Scientist: The surface this antibody Fv covers is a patch of helices and loops, with both charged and hydrophobic side chains, on an HTH Mu-type domain-containing protein from Pseudomonadota.

The target sequence is MPAPVREALAQRELTAAYESRPDYQRNDYLGWIAAAKLEVTRAKRLAQMLDELARGDVYMNMIWRRRVPVR

The starting design is VH: QVQLQESGPGLVKPSQTLSLTCSFSGFSSFDELLGVGWIRQPSGKGLEWLAHIYEDDDKKYNPSLKSRLTISKDTSKNQVSLKITSVTAADTAVYFCAHYIPPRGPFGYWGQGTLVTVSS VL: DIQMTQSTSSLSASVGDRVTITCRASQSISNYLNWYQQKPGKAVKLLIYYASYLLSGVPSRFSGSGSGTDYTLTISSLQQEDFATYFCQQGYSLPLTFGQGTKLEIK

Predicted complex (target, then binder):
């Protein structure tokens, strides 16, 4: 995890919220932020991840709720 | 509610350029939408991804058609456009636009599709 | 390019049946596998993303499973409205690719 992302999570007290997400969401958030070509885009994507983690029920502007796996 | 709707010419002659427009609503801006893609389906066939565009204007194209495709957005009109140059009968298909959830999909909300026929 | 294969192009079943549709990737796709439903004259609907996550509003009789190269969509008790064509799609790498579809016909 890049240090700016780790620091932003800590500053917002969202580290536990991030770690509670499924592996694909954690990996894809980081990949999406890192893929930004411009710093302003990277900062916007980081801010969006933090806001979605704070809200808790959103992933990439899609309503998301943790589901119990069906056997 | 997010809604997408395709519009296109219906009929295009071979060698011409096919132009398609996707209009969307349910977001205040393209920055909230994050991504829109185009998928096509020839009659009775499978689905083929053509291109998608992100909110920062980053663009991805299917390499099998890359030289003929242009995707663009107009944020003032809440529209995404696709152009396909030098069309042939093989480009006859239903064309869908869909909300693309970055970075690895899925395609969330889809339009109803618009049929384009390439015929002389 | 990653090829997605749905070995069954057409499947007939009765209401109440358990139906399984399979999808195979030409290489590992790390569960970046989505399932879609297409009915004639309707918009395509996302059912399942990341192999096993059910989209909100999709009936609980739909489920997804699998890993690596082999994935399945299961309908636990087939209903009349489930008559459709089902496509898998990989999101692991570009170009994004779909299976050829499995048409489910209800007797």

Colleague: Every structure and outcome I describe is computed, and none has been measured experimentally. Binder residues carry H: or L: for the heavy or light chain, and target residues have no prefix. Numbering runs sequentially along each chain, without an antibody scheme.

Scientist: Each trial builds on the running best, initially the starting design. Would H:R104->H hurt how this binder sticks to the target?

Colleague: No, likely no real effect. In CDR-H3, the arginine has no stable contact, while histidine hydrogen-bonds to D28. That bond brings no evident advantage, so arginine stays.

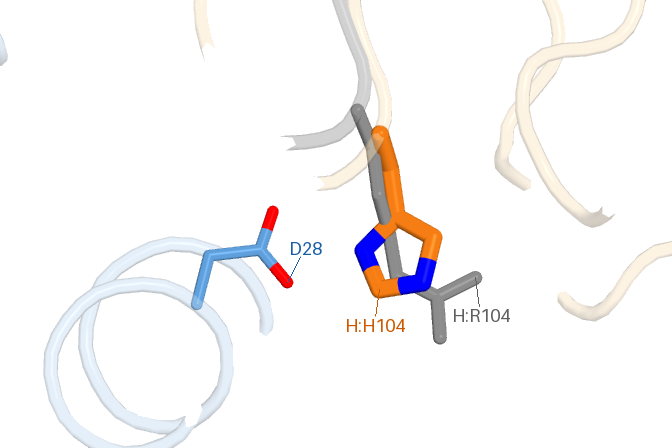
H:R104->H beside D28, with the old side chain gray, the new one orange and target residues blue. Here and below, any dashes link polar atoms that lie close in one sampled model; the text goes by what most predictions agree on, which may be fewer bonds.

Scientist: Would the H:D58->Q variant be a stronger or a weaker candidate?

Colleague: Neither; it is predicted to be equivalent. This CDR-H2 residue trades its K37 salt bridge for packing against K37 and a hydrogen bond to the A35 backbone. The exchange may simply balance out, and the edit is not kept.

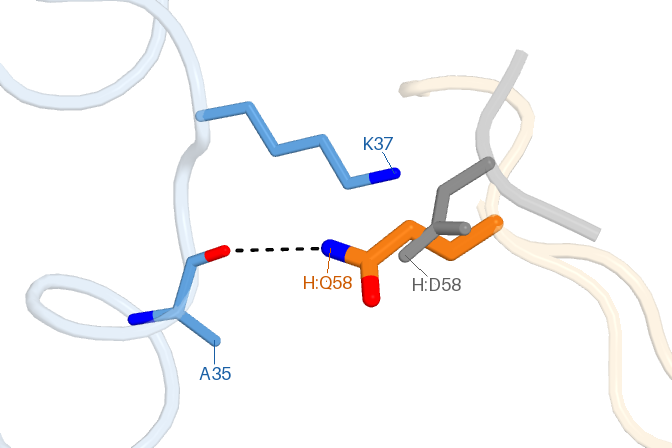
H:D58->Q with A35 and K37.

Scientist: Give me a call on H:K60->E/H:P106->S/L:L55->Y: keep, cut, or indifferent?

Colleague: Cut; predicted binding worsens sharply. Neither heavy-chain residue had a stable contact, and L:L55 only grazed M62. The variant cannot be placed reliably on the target, so contacts don't explain the loss.

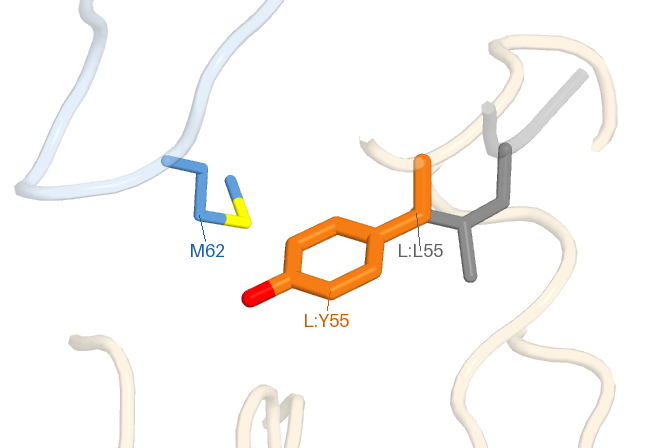
L:L55->Y near M62.

Scientist: Rate L:Y32->F/L:Y50->L/L:Y53->D: helps, hurts, or neutral?

Colleague: Hurts, by prediction. L:Y32 hydrogen-bonded to D28, L:Y50 lay against Y24, and L:Y53 against P22 and Y24. Removing a hydroxyl and two aromatic rings plausibly undermines that patch, though the variant's position is uncertain.

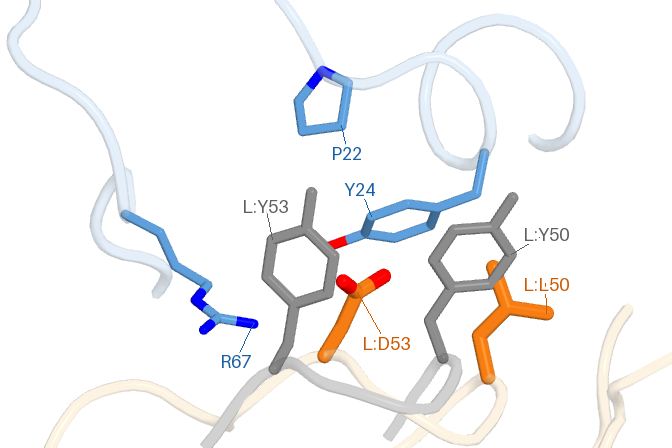
L:Y53->D/L:Y50->L with P22, Y24 and R67.

Scientist: For binding, is H:L33->I/H:R104->G/L:L54->V an upgrade or a downgrade?

Colleague: A large predicted downgrade. Of the three, only H:L33 reached the target, brushing N61, and no dependable complex emerges afterward. Glycine might loosen CDR-H3, but the trial doesn't isolate it.

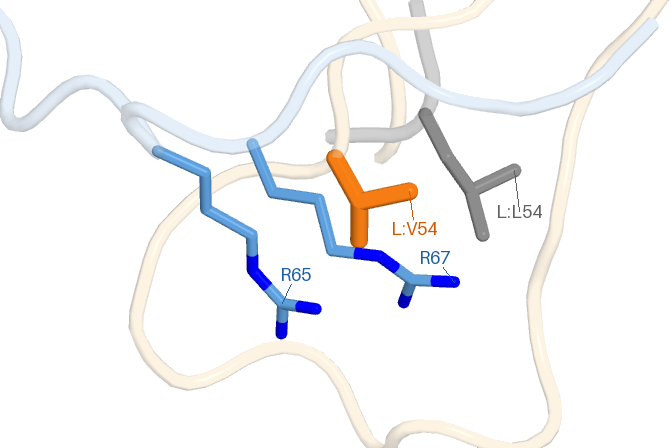
L:L54->V with R65 and R67.

Scientist: Help me understand the effect of L:L55->I on recognition of the target.

Colleague: Recognition is expected to improve, making this the running best. Both isomers only skim M62 from CDR-L2, so the local contact doesn't explain it. Elsewhere, H:D56 gains a hydrogen bond to the K37 backbone and H:L34 leaves M60, suggesting an indirect adjustment.

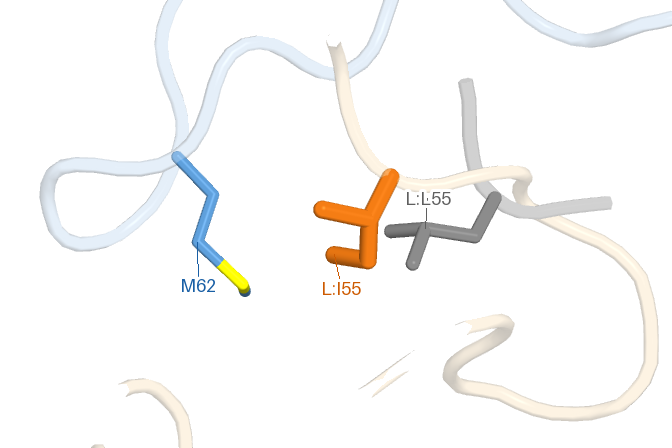
L:L55->I near M62.

Scientist: Would H:Y54->E/H:Y100->Q/L:I55->L hurt binding?

Colleague: Yes, it's predicted to hurt badly. H:Y54 only grazed R45, H:Y100 had no lasting contact, and the variant has no trustworthy placement. Undoing the helpful isoleucine probably contributes, and losing two aromatic rings may disturb the binder's own packing.

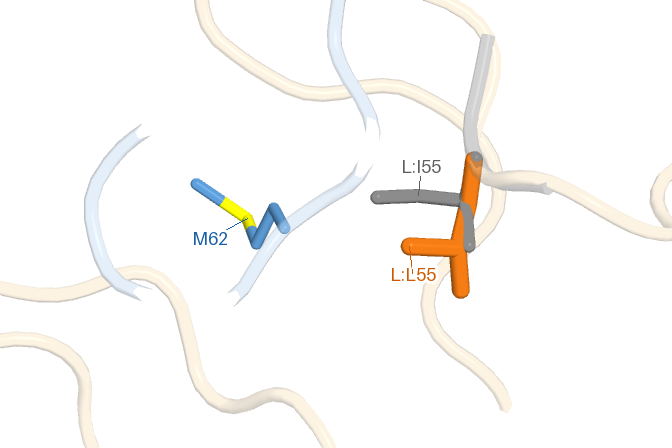
L:I55->L near M62, with the variant laid onto the earlier design's pose.

Scientist: Would H:Y54->D/H:E55->D/H:P106->L make a stronger or a weaker candidate?

Colleague: Stronger, the predictions suggest, and it becomes the running best. In CDR-H2, H:D54 turns a glancing contact with R45 into a salt bridge, while H:D55 bridges both K44 and R45 where glutamate held only R45. Neighboring H:D56 gives up R45 but gains A36 and the L38 backbone. In CDR-H3, H:L106 rests against M62, as proline did in the previous running best. Short acids seem to suit this basic helix, though no single edit can take the credit.

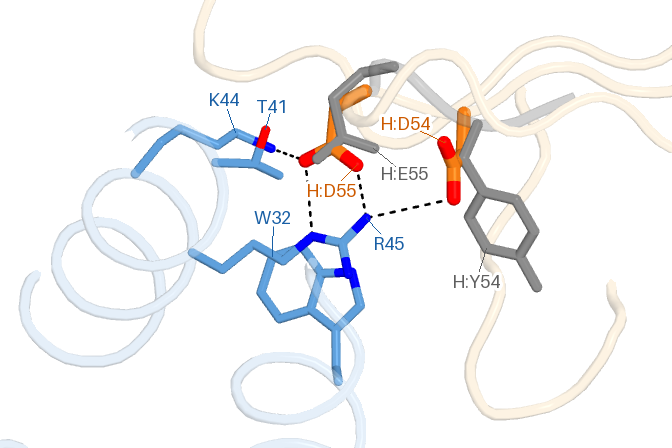
H:E55->D/H:Y54->D with W32, T41, K44 and R45.

Scientist: Keep, cut, or indifferent on H:E32->L/H:D55->Y/L:S56->I?

Colleague: Cut; computed binding is far worse. H:L32 loses the glutamate's faint contacts. H:Y55 meets T41 and hydrogen-bonds to K44, but forfeits both salt bridges. L:I56 extends serine's I63 contact to W64 and R65. The extra packing apparently cannot replace the lost charges.

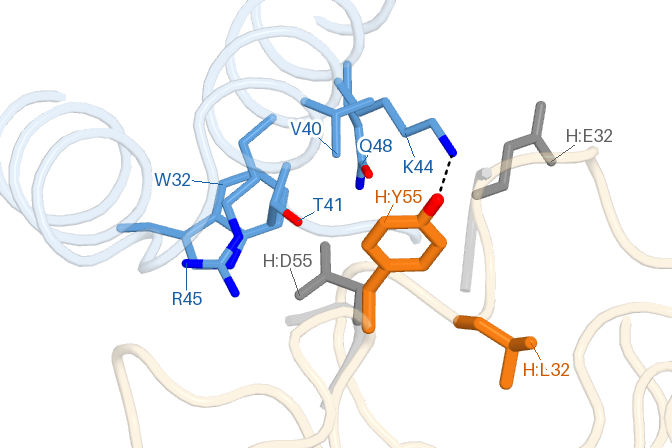
H:D55->Y/H:E32->L with W32, V40, T41, K44, R45 and Q48.

Scientist: How do you rate H:P103->F/H:R104->W/L:Y50->V?

Colleague: It hurts predicted binding. H:F103 keeps proline's D28 and W32 contacts but exchanges M60 for G31. In the running best, H:R104 now lies against Y24 and forms a salt bridge with D28; tryptophan keeps both partners without the charge. L:V50 loses Y24, and H:L34 comes off W32 and M60, perhaps displaced by the bulkier CDR-H3.

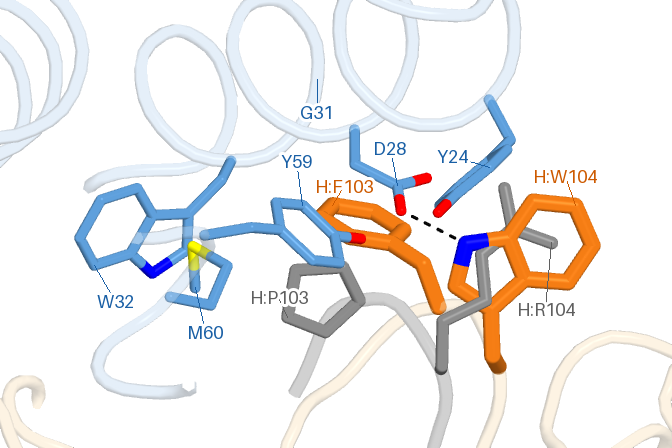
H:P103->F/H:R104->W with Y24, D28, G31, W32, Y59 and M60.

Scientist: Is H:K60->S/H:G105->N/H:G108->E an upgrade or a downgrade?

Colleague: A predicted upgrade, and all three edits enter the running best. H:S60 and H:N105, like their predecessors, make no stable target contact. H:E108 in CDR-H3 reaches M62, which glycine did not. Methionine is uncharged, so the glutamate presumably offers it a packing surface.

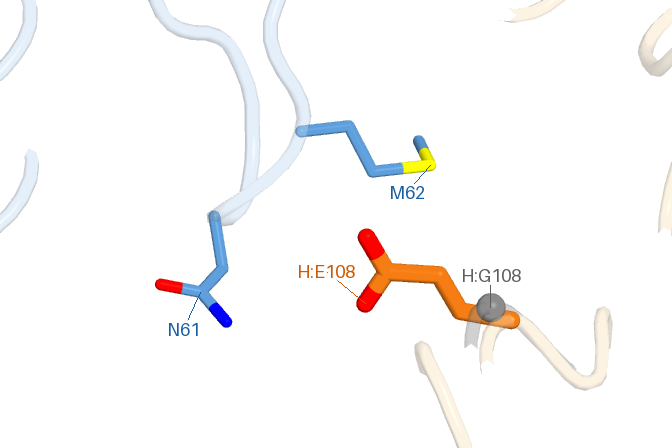
H:G108->E with N61 and M62.

Scientist: I wonder what H:D54->E/H:D55->E/H:R104->N does to recognition.

Colleague: Modelled recognition suffers greatly. Both glutamates still pair with R45, but the K44 bridge disappears, and H:D56 moves from A36 and K37 to R45. H:N104 hydrogen-bonds to Y59 in place of arginine's Y24 and D28 contacts. Acid length may matter, although the arginine's removal confounds that reading.

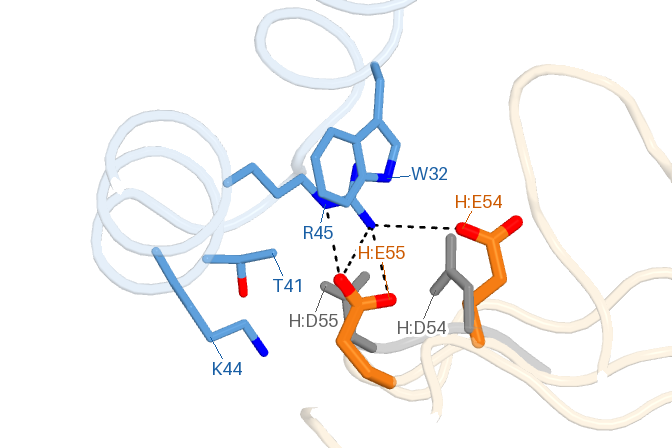
H:D55->E/H:D54->E with W32, T41, K44 and R45.

Scientist: Would H:D54->W/H:P103->I/H:R104->N hurt how the binder sticks?

Colleague: Yes, it's expected to hurt a great deal. H:W54 merely brushes W32, A35 and R45 where aspartate made a salt bridge. H:I103 loses M60, and H:N104 replaces the D28 salt bridge with hydrogen bonds to D28 and Y59. Giving up two charge pairs is a plausible cause.

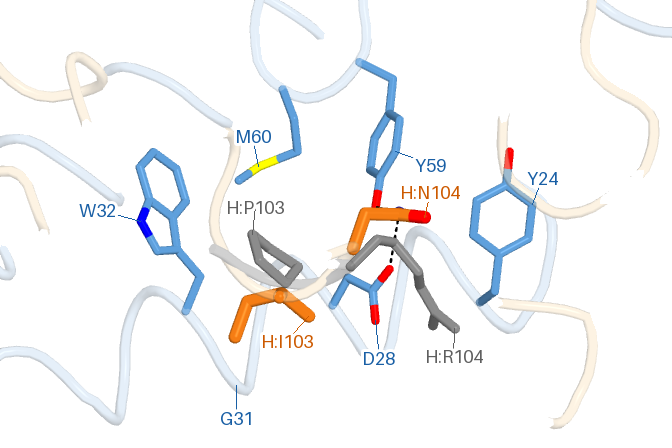
H:P103->I/H:R104->N with Y24, D28, G31, W32, Y59 and M60.

Scientist: Is H:R104->V/H:E108->G/L:I55->F a stronger or a weaker candidate?

Colleague: Weaker, according to the prediction. H:V104 contacts Y59 instead of Y24 and D28, H:G108 loses M62, and framework residue L:Y49 lets go of Y24. L:F55 meets M62 more fully than isoleucine, apparently without making up the difference.

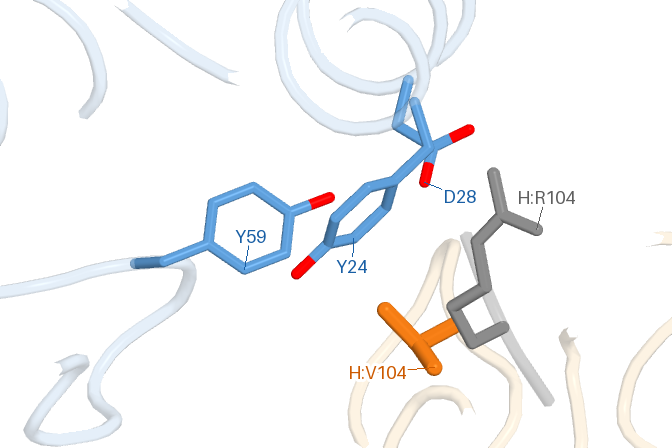
H:R104->V with Y24, D28 and Y59.

Scientist: What's your call on H:D54->I/L:Y49->D/L:S56->D?

Colleague: Cut; predicted binding falls steeply. H:I54 cannot form the R45 salt bridge. L:Y49 hydrogen-bonded to Y24 and nestled among Y24, Y59 and M62, whereas aspartate scarcely reaches that patch and seems a poor match for its rings and methionine. L:D56 adds a salt bridge to R65 without rescuing the variant.

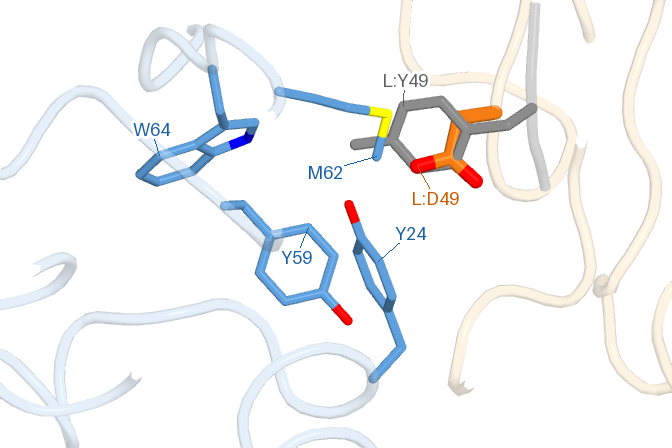
L:Y49->D with Y24, Y59, M62 and W64.

Scientist: Rate H:L33->D/H:H99->N/L:Y53->W: helps, hurts, or neutral?

Colleague: Hurts severely, as modelled. H:D33 gains a K44 salt bridge, and L:W53 adds P22 and W64 to its Y24 contact. However, H:N99 loses histidine's contact with N61, and H:L34 leaves W32 and M60. Those losses may outweigh the additions.

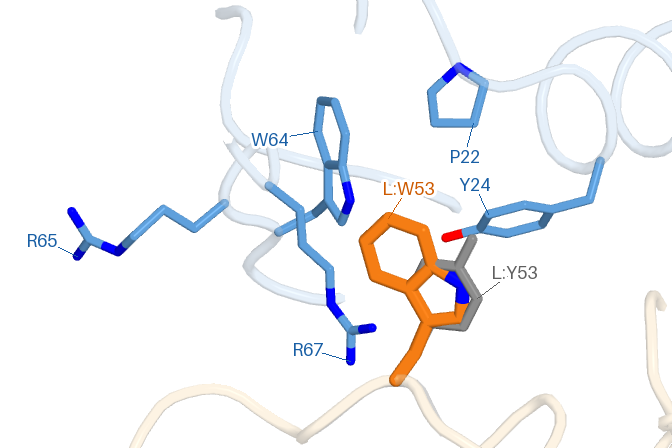
L:Y53->W with P22, Y24, W64, R65 and R67.

Scientist: Is H:E108->G alone an upgrade or a downgrade?

Colleague: A predicted downgrade. The M62 contact vanishes with no other contact changing. This isolates the glutamate's contribution and suggests that its packing is useful, although glycine's flexibility could matter too.

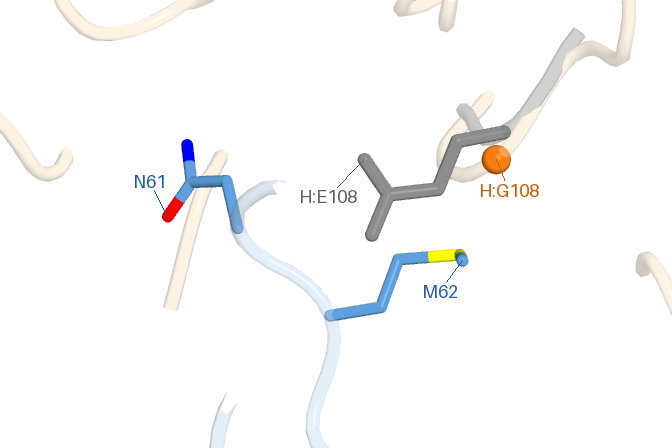
H:E108->G with N61 and M62.

Scientist: How does H:D54->N/H:E108->G/L:N31->K affect recognition?

Colleague: Recognition is predicted to suffer heavily. H:N54 resembles aspartate in size but is neutral and loses R45. H:G108 again loses M62, H:D56 leaves A36 and K37, and neither L:N31 nor its replacement holds the target. The drop is larger than for H:E108->G alone, which points toward the missing H:D54 charge without excluding the lysine.

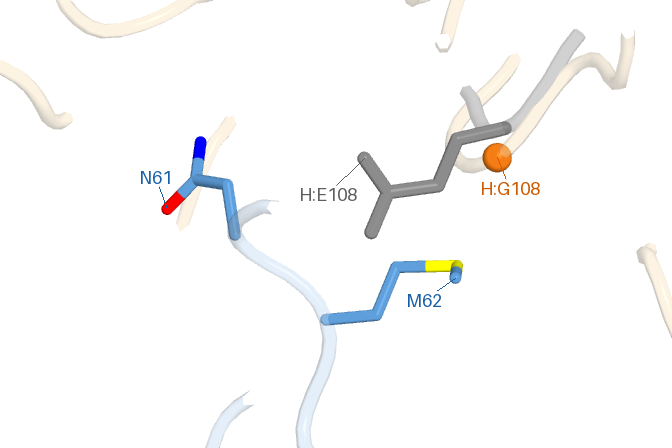
H:E108->G in this variant, beside N61 and M62.

Scientist: Which design is best overall?

Colleague: The one carrying H:Y54->D/H:E55->D/H:K60->S/H:G105->N/H:P106->L/H:G108->E/L:L55->I. It is predicted to be far better than the start, with a confidently modelled interface.

Its sequence is VH: QVQLQESGPGLVKPSQTLSLTCSFSGFSSFDELLGVGWIRQPSGKGLEWLAHIDDDDDKSYNPSLKSRLTISKDTSKNQVSLKITSVTAADTAVYFCAHYIPPRNLFEYWGQGTLVTVSS VL: DIQMTQSTSSLSASVGDRVTITCRASQSISNYLNWYQQKPGKAVKLLIYYASYLISGVPSRFSGSGSGTDYTLTISSLQQEDFATYFCQQGYSLPLTFGQGTKLEIK

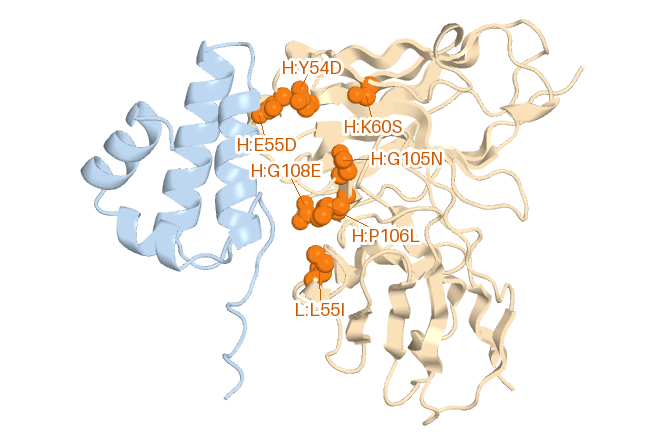
The whole final complex, with the target pale blue, the binder pale orange and side chains that differ from the start as orange spheres.

Scientist: So what does this target want from a binder?

Colleague: The predictions favor short acids in CDR-H2: H:D54 facing R45, H:D55 spanning K44 and R45, and H:D56 hydrogen-bonding to T41 and the backbone of K37 and L38.

They also favor nonpolar packing over W32 and M60 from H:L34 and H:P103, with H:I101 joining at M60 and H:H99 against N61. M62 is covered by H:L106 and H:E108. Around Y24, the favored side chains are the tyrosines L:Y49, L:Y50 and L:Y53, together with H:R104, which also pairs with D28, though histidine does as well there in the starting design.

Single edits support only L:I55 over leucine and H:E108 over glycine; the other preferences are inferred from combined edits and contacts. With that caution, the predictions argue against lengthening or neutralizing H:D54 and H:D55, replacing H:P103 with something bulky, or stripping the light-chain rings around Y24. Extra contacts, even salt bridges, do not appear to pay when the packing around W32, M60 or Y24 is lost.